# Nanobody substitutions at the surface of a MoaF-like protein

The target was a MoaF-like domain-containing protein from Bacteroidota: MKNSLTGKTFLADLGAFKSELFFESENSLVFKIVDGGGPGEQGHTEKVQITISQVRPQVYMVAWKEATGATVTHIEDHENGILYSNATLPDGSFYPMKGTIRIL

The starting binder was a nanobody (VHH): QVQLQESGGGLVQPGGSLRLSCAASGSIRSFLSLGWYRQDPGKGRELVALIFFLGGTKYAGSVKGRFTISRDNAKNTVYLEMSSLKPEDTAVYYCNAKRGVDINDIEEFWGQGTQVTVSS

Computed backbone of the complex, before any changes:
């Protein structure tokens, strides 16, 4: 089943940093860190393979692994503009985060 | 409560180098960002450098290329390596850390500050 995120770009704001999330296809995402990457350099950009599940209308669980070995799981409530993001780094550091998500 | 304690400040000649350290009383792995701010008398604190949990860094334009922020998670310490110091870098330097799950409830921690004086 085609999800409604494909072809769209969203701004994820988690306080400490912001990223743009482009859902390139049903199984791929390009993210770009737009705040928290330094004022003189464009933020880190990476294409990742995603697993996406529709929890309910306009609410998705999106998960991926980054090239560093970091893992990310999102709950994206596009109805209410709420984002939950869990990041686990290769060293085991764990960052549960809650913020906002909106379409660009 | 996490406490932050700066060290490594002092008097240095122009062109010299210093390394500031900020020791945390607990794990720095829990912080979304760690950084350094500085303050002239009678002014607000200005950002010097930040390091984010994913490894990204941010520098004030006036220090880019001369200062380097880093961290050592095993020692629960964040560092500011300062080189090519100028009299304009004279300030009290404060360690800062931010932690929290919810964007609307971010905890912020500050050290007591360490004086850096650059003068001939």
């Amino acid at each position: 089943m085609k999800n409604s995120l494909t072809g769209k770009t969203f701004l994820a704001d988690l306080g400490a940093f912001k990223s743009e999330l482009f859902f390139e296809s049903e199984n791929s995402l390009v993210f770009k860190i737009v705040d928290g990457g330094g004022p003189g350099e464009q933020g880190h950009t990476e294409k990742v393979q995603i697993t996406i599940s529709q929890v309910r209308p306009q609410v998705y669980m999106v998960a991926w692994k980054e090239a560093t070995g970091a893992t990310v799981t999102h709950i994206e409530d596009h109805e209410n503009g709420i984002l939950y993001s869990n990041a686990t780094l290769p060293d085991g550091s764990f960052y549960p985060m809650k913020g906002t998500i909106r379409i660009l | 409560q996490v406490q932050l304690q700066e060290s490594g400040g002092g008097l240095v000649q122009p062109g010299g180098s210093l390394r500031l350290s900020c020791a945390a009383s607990g794990s720095i792995r829990s912080f979304l960002s760690l950084g350094w701010y500085r303050q002239d008398p009678g002014k607000g604190r200005e950002l010097v450098a930040l390091i984010f949990f994913l490894g990204g860094t941010k520098y004030a334009g006036s220090v880019k290329g001369r200062f380097t922020i880093s961290r050592d998670n095993a020692k629960n310490t964040v560092y500011l390596e300062m080189s090519s110091l100028k009299p304009e870098d004279t300030a009290v330097y404060y360690c800062n850390a931010k932690r929290g799950v919810d964007i609307n409830d971010i905890e912020e921690f500050w050290g007591q500050g360490t004086q850096v004086t650059v003068s001939s």

The site combined target strands, including Y95 to G99, with loops carrying A16, F17, D35 to G38 and D91. The binder's CDR1 and CDR3 lay along the strands, while CDR2 reached toward the loops. Numbering is sequential along each chain, not by an antibody scheme.

All structures and binding outcomes here were computed, not measured. Each step altered the best design so far, called the template.

## CDR2 and its surroundings

Step 1 was N104D, at a CDR3 position with no lasting target contact. Relative to the template, predicted affinity was essentially neither raised nor lowered. The aspartate also stayed clear of the target, which probably explained the indifference. The starting design remained the template.

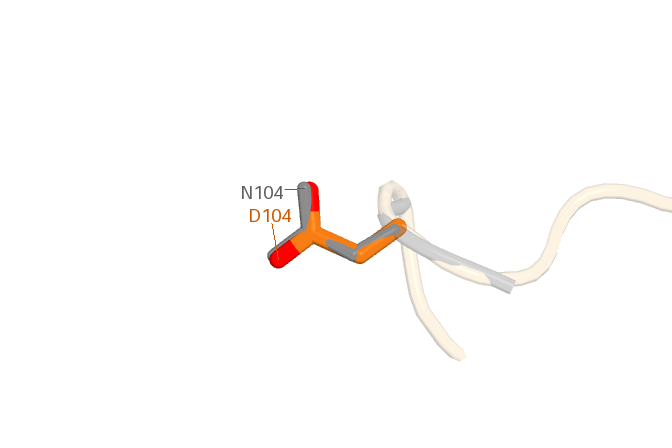
N104D, with the old side chain gray and the new one orange; target residues, blue in these close-ups, are too distant to appear. Here and below, any dashes link polar atoms that lie close in one sampled model; the description keeps to bonds found in a majority of the models.

Step 2 combined F53N, T57A and D102E. F53 had rested against target F17, Y95 and M97, T57 had shared a backbone hydrogen bond with target G38, and D102 had formed a salt bridge with target K98. Here the substitutions lowered predicted binding sharply and were discarded. The binder could not be placed reliably. Removing a ring from a hydrophobic patch was a plausible cause, but was not tested separately.

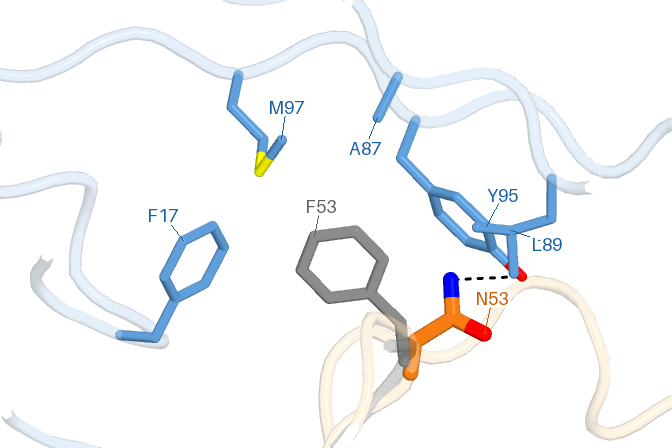
F53N beside target F17, A87, L89, Y95 and M97.

Step 3 made R29S, F52N and K58T. R29 and K58 had formed salt bridges with target D91 and D35, respectively, and F52 had covered target A16 and G36. The variant was predicted to bind less strongly than the template and was dropped. Its position was uncertain, and the loss of the charges or of the ring could have been responsible.

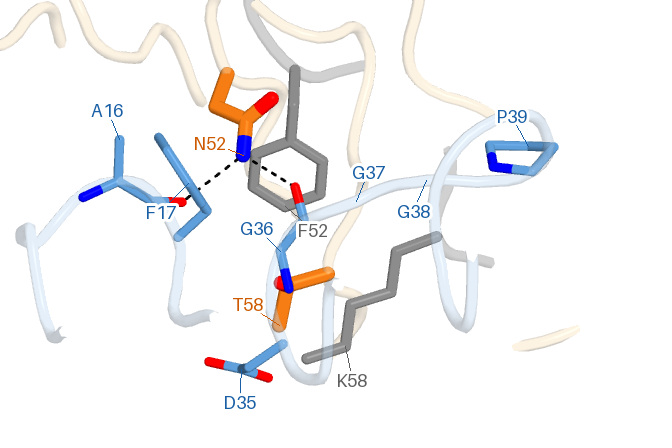
F52N and K58T near target A16, F17 and D35 to P39.

Step 4 paired F52N with L54A, replacing that same ring and a leucine that had grazed target F17, I33 and L89. Taken as a pair, they appeared to disfavor modelled binding and were not kept. No dependable arrangement emerged, perhaps because both removed nonpolar surface.

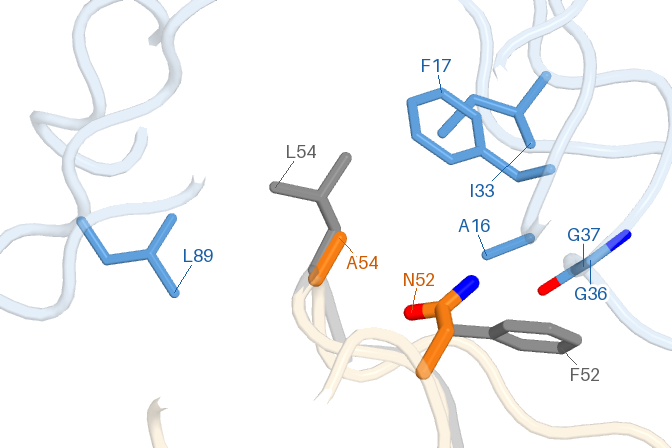
F52N and L54A, overlaid on the template's pose, near target A16, F17, I33, G36 and L89.

Step 5 joined F52A to G56E, at a glycine that had brushed target G36. After these substitutions, the binder was predicted to bind far more loosely, and the template stood. The complex was poorly defined. Alanine may have left a gap, or glutamate may have been repelled by target D35.

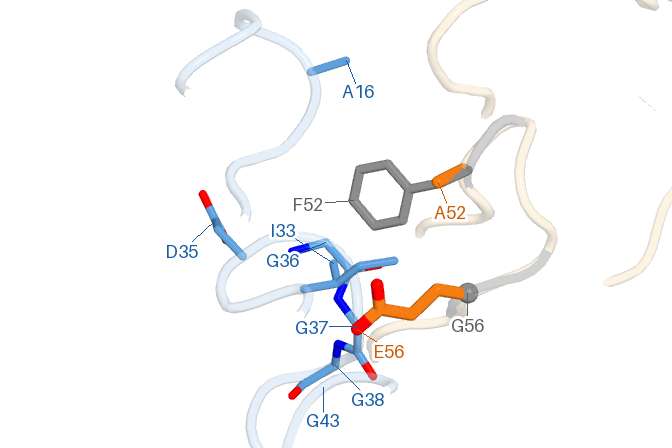
F52A and G56E, overlaid on the template's pose, near target A16, I33 and D35 to G38.

Step 6 was S33T, at a CDR1 serine without a persistent target contact. Predicted affinity stayed about level with the template's, so the substitution was not adopted. Threonine just reached target A16, apparently too lightly to matter.

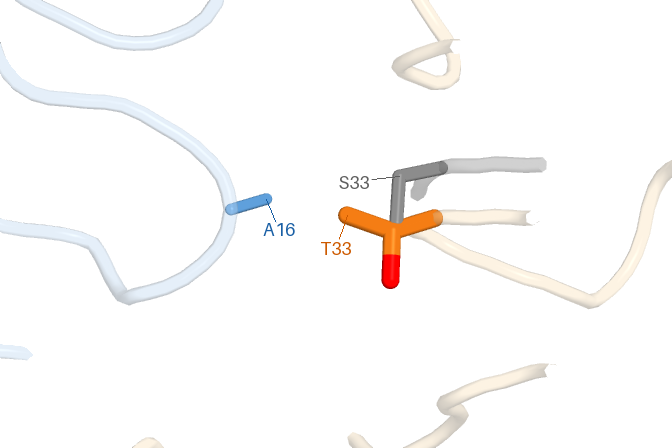
S33T beside target A16.

Step 7, G56A, added a methyl group to the glycine bordering target G36. Here the substitution kept predicted binding roughly steady and was not retained. The binder shifted: A56 met target H44, and F52, F53 and K58 gained target I33, A87 and E41, respectively. Other contacts lapsed, including T57's hydrogen bond to target G38, so gains and losses may have cancelled.

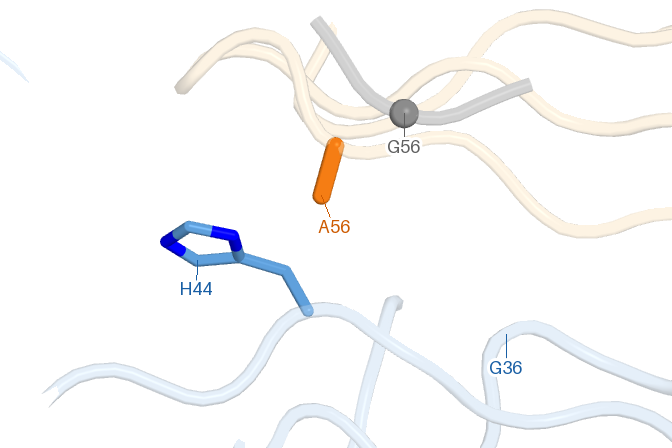
G56A with target G36 and H44.

Step 8, F52P, changed only the ring lying over target A16 and G36. This variant was expected to bind less strongly than the template and was set aside. It had no well-defined placement. Proline offers less contact surface and constrains the backbone, and either effect could have unsettled CDR2.

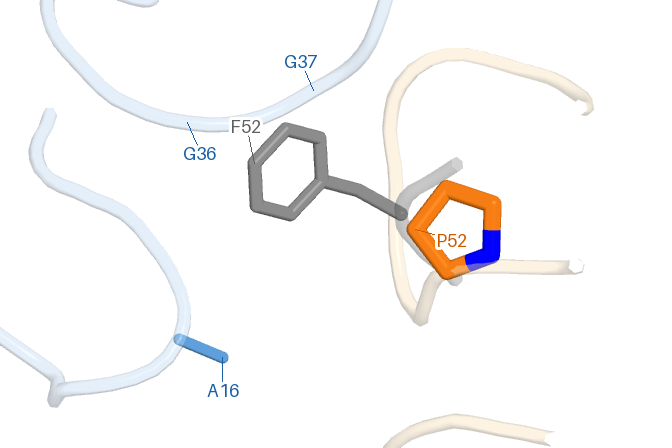
F52P near target A16, G36 and G37.

Step 9 combined F52I with Y59D, at a tyrosine that had lightly touched target P39. Taken together, they appeared to disfavor computed binding and were rejected. The binding geometry was again unresolved. Branched isoleucine may have been a poor substitute for a flat ring, although the added charge could equally have been at fault.

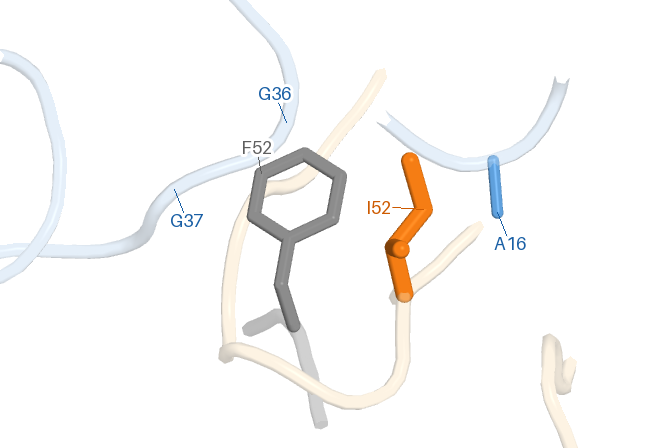
F52I near target A16, G36 and G37.

## CDR1 and CDR3 along the target strands

Step 10, R29Y, replaced the arginine that had formed a salt bridge with target D91 and a backbone hydrogen bond with target Y95. After this substitution, the binder likely bound tighter, by prediction, and became the template. Y29 lay against target F94 and P96. The binder also moved, letting S30 touch target S93 and hydrogen-bond to the backbone of target F94, while F52 left target A16 and G36 and F53 left target M97. The ring contacts and new hydrogen bonds presumably outweighed these losses.

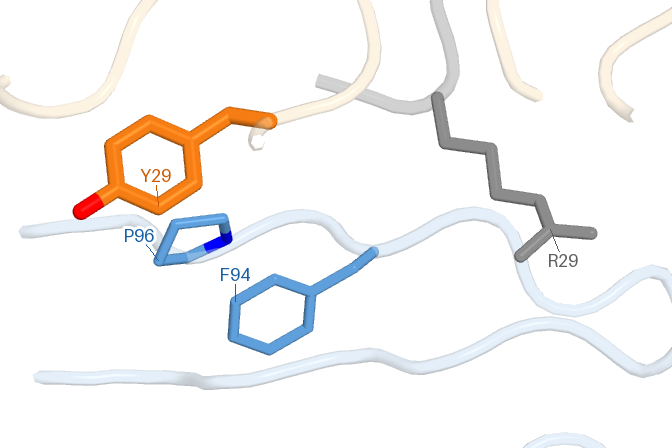
R29Y beside target F94 and P96, with the earlier binder overlaid on the new pose.

Step 11 was I103K. The CDR3 isoleucine had nestled among target D13, L14, G15, K98 and G99, sharing a backbone hydrogen bond with K98. Relative to the template, predicted affinity was greatly lowered, and isoleucine stayed. No trustworthy complex was obtained. In this setting, lysine may have fitted poorly or brought its charge too near target K98.

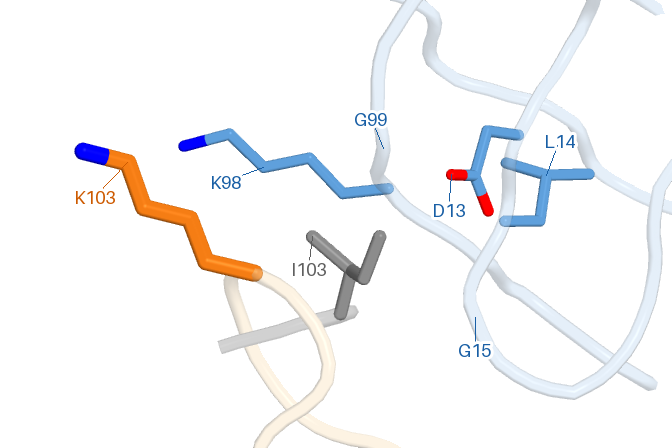
I103K, overlaid on the template's pose, near target D13, L14, G15, K98 and G99.

Step 12, S30K, altered the serine that had touched target S93 and Y95 and hydrogen-bonded to target F94. Here the substitution lowered predicted binding and was abandoned. The binder's placement became doubtful, possibly because a long lysine could not reproduce the small hydroxyl's close approach to the target backbone.

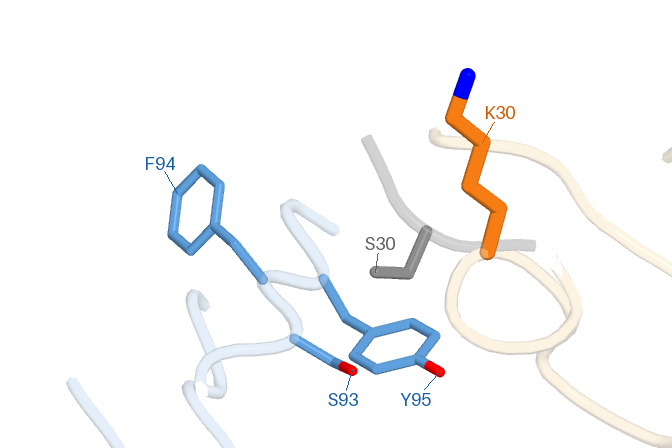
S30K near target S93, F94 and Y95.

## Across the CDR loops

Step 13 made F31L, L54Q and I103Y. F31 had skimmed target Y95, L54 now leaned on target F17, G36 and E41, and I103 sat between target L14 and G99. The variant was predicted to bind less strongly than the template and was not carried forward. With no credible pose, the cause remained open: glutamine may have been too polar beside target F17, or tyrosine too bulky.

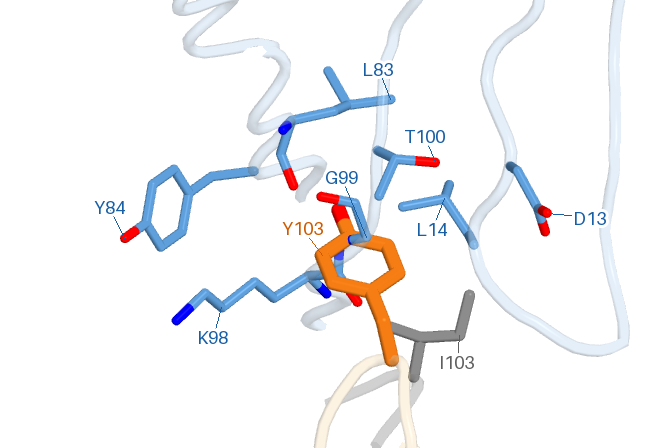
I103Y, overlaid on the template's pose, near target D13, L14, L83, Y84 and K98 to T100.

Step 14 combined Y29R, L54F and T57H. Y29 had contacted target F94 and P96, L54 had met target F17, G36 and E41, and T57 had grazed target P39. Taken as a set, they appeared to favor modelled binding and formed the new template. The binder shifted, and R29 regained its backbone hydrogen bond to target Y95 while S30 lost its bonds to target F94. F54 settled against target F17 and I33, and H57 only brushed target Q42. F52 also reached target F17, and F53 gained target A87 and L89. This aromatic cluster plausibly explained the gain, though no substitution could be credited individually.

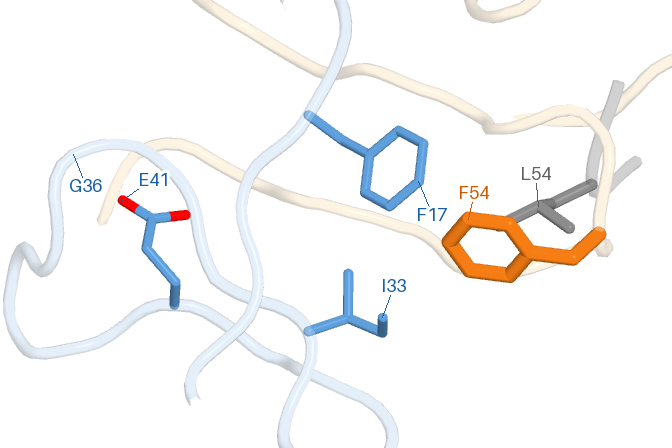
L54F among target F17, I33, G36 and E41.

Step 15 brought I103K and N104D together. I103 had touched target D13, L14, G15 and G99, whereas N104 still had no steady partner. After the pair, the binder was expected to bind tighter, and it became the template. K103 kept the backbone hydrogen bond to target K98 and lay along target D13, L14, G99 and T100. D104 made no lasting contact, and K58 lost its salt bridge to target D35.

The contacts did not explain the contrast with step 11. The neighboring aspartate may have offset lysine's charge, or the pose adopted in step 14 may have accommodated it.

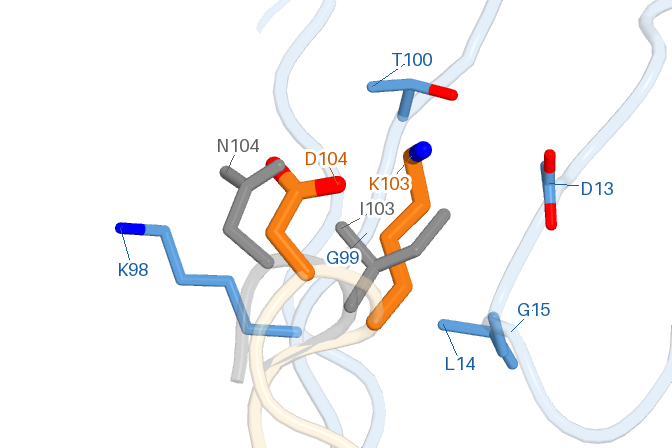
I103K and N104D near target D13, L14, G15 and K98 to T100.

Step 16 paired F52N with K58D. F52 had rested on target F17 and D35, while K58 had run along target D35 to G37, hydrogen-bonding to the D35 backbone. Relative to the template, predicted affinity was lowered substantially, and the pair was discarded. The binder moved, leaving N52 without a steady contact and D58 only skirting target G37 to G40. Loss of the ring and a negative charge facing an acidic loop were both plausible causes.

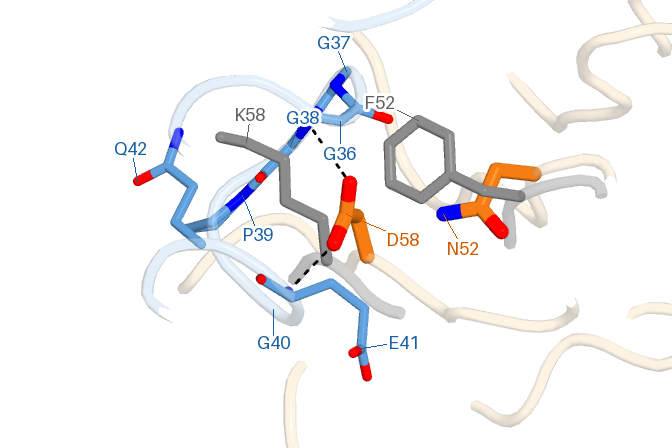
F52N and K58D near the target segment G36 to Q42.

## The complete interface

The best design came from step 15 and differed from the start by L54F, T57H, I103K and N104D: QVQLQESGGGLVQPGGSLRLSCAASGSIRSFLSLGWYRQDPGKGRELVALIFFFGGHKYAGSVKGRFTISRDNAKNTVYLEMSSLKPEDTAVYYCNAKRGVDKDDIEEFWGQGTQVTVSS

It was predicted to bind far better than the starting nanobody, with moderate confidence in the modelled interface.

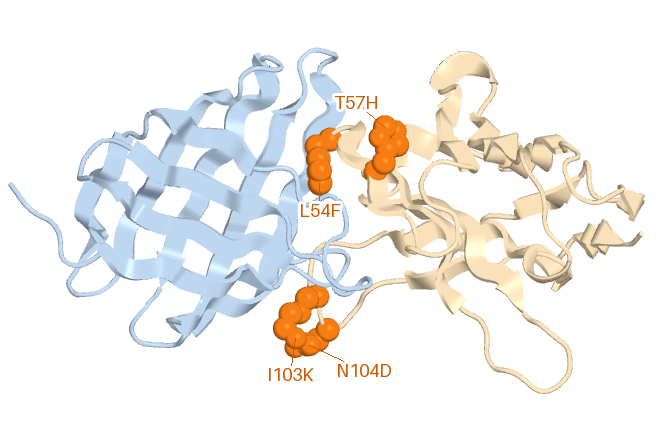
The whole final complex, with the target pale blue, the binder pale orange and side chains that differ from the start as orange spheres.

The predictions favored aromatic side chains at binder positions 52, 53 and 54, gathered around target F17 and extending to I33, A87, L89, Y95 and M97. Nonpolar L32 and V101 also covered target M97, and binder residues 101 and 103 held target K98 through backbone hydrogen bonds. Around this core, the best model placed D102 against target K98, K58 along the target's D35 loop, and R29 opposite target D91, although tyrosine also served at position 29. Position 103 accepted isoleucine, and accepted lysine only alongside D104 in the F54 background.

The predictions argued against replacing F52, since every variant that did so fared worse, and against lysine at position 30 in the Y29 background. More tentatively, because these substitutions came in combinations, they discouraged small or polar residues at 53 and 54 and acidic ones at 56, 58 and 59, facing the target's glycine-rich loop.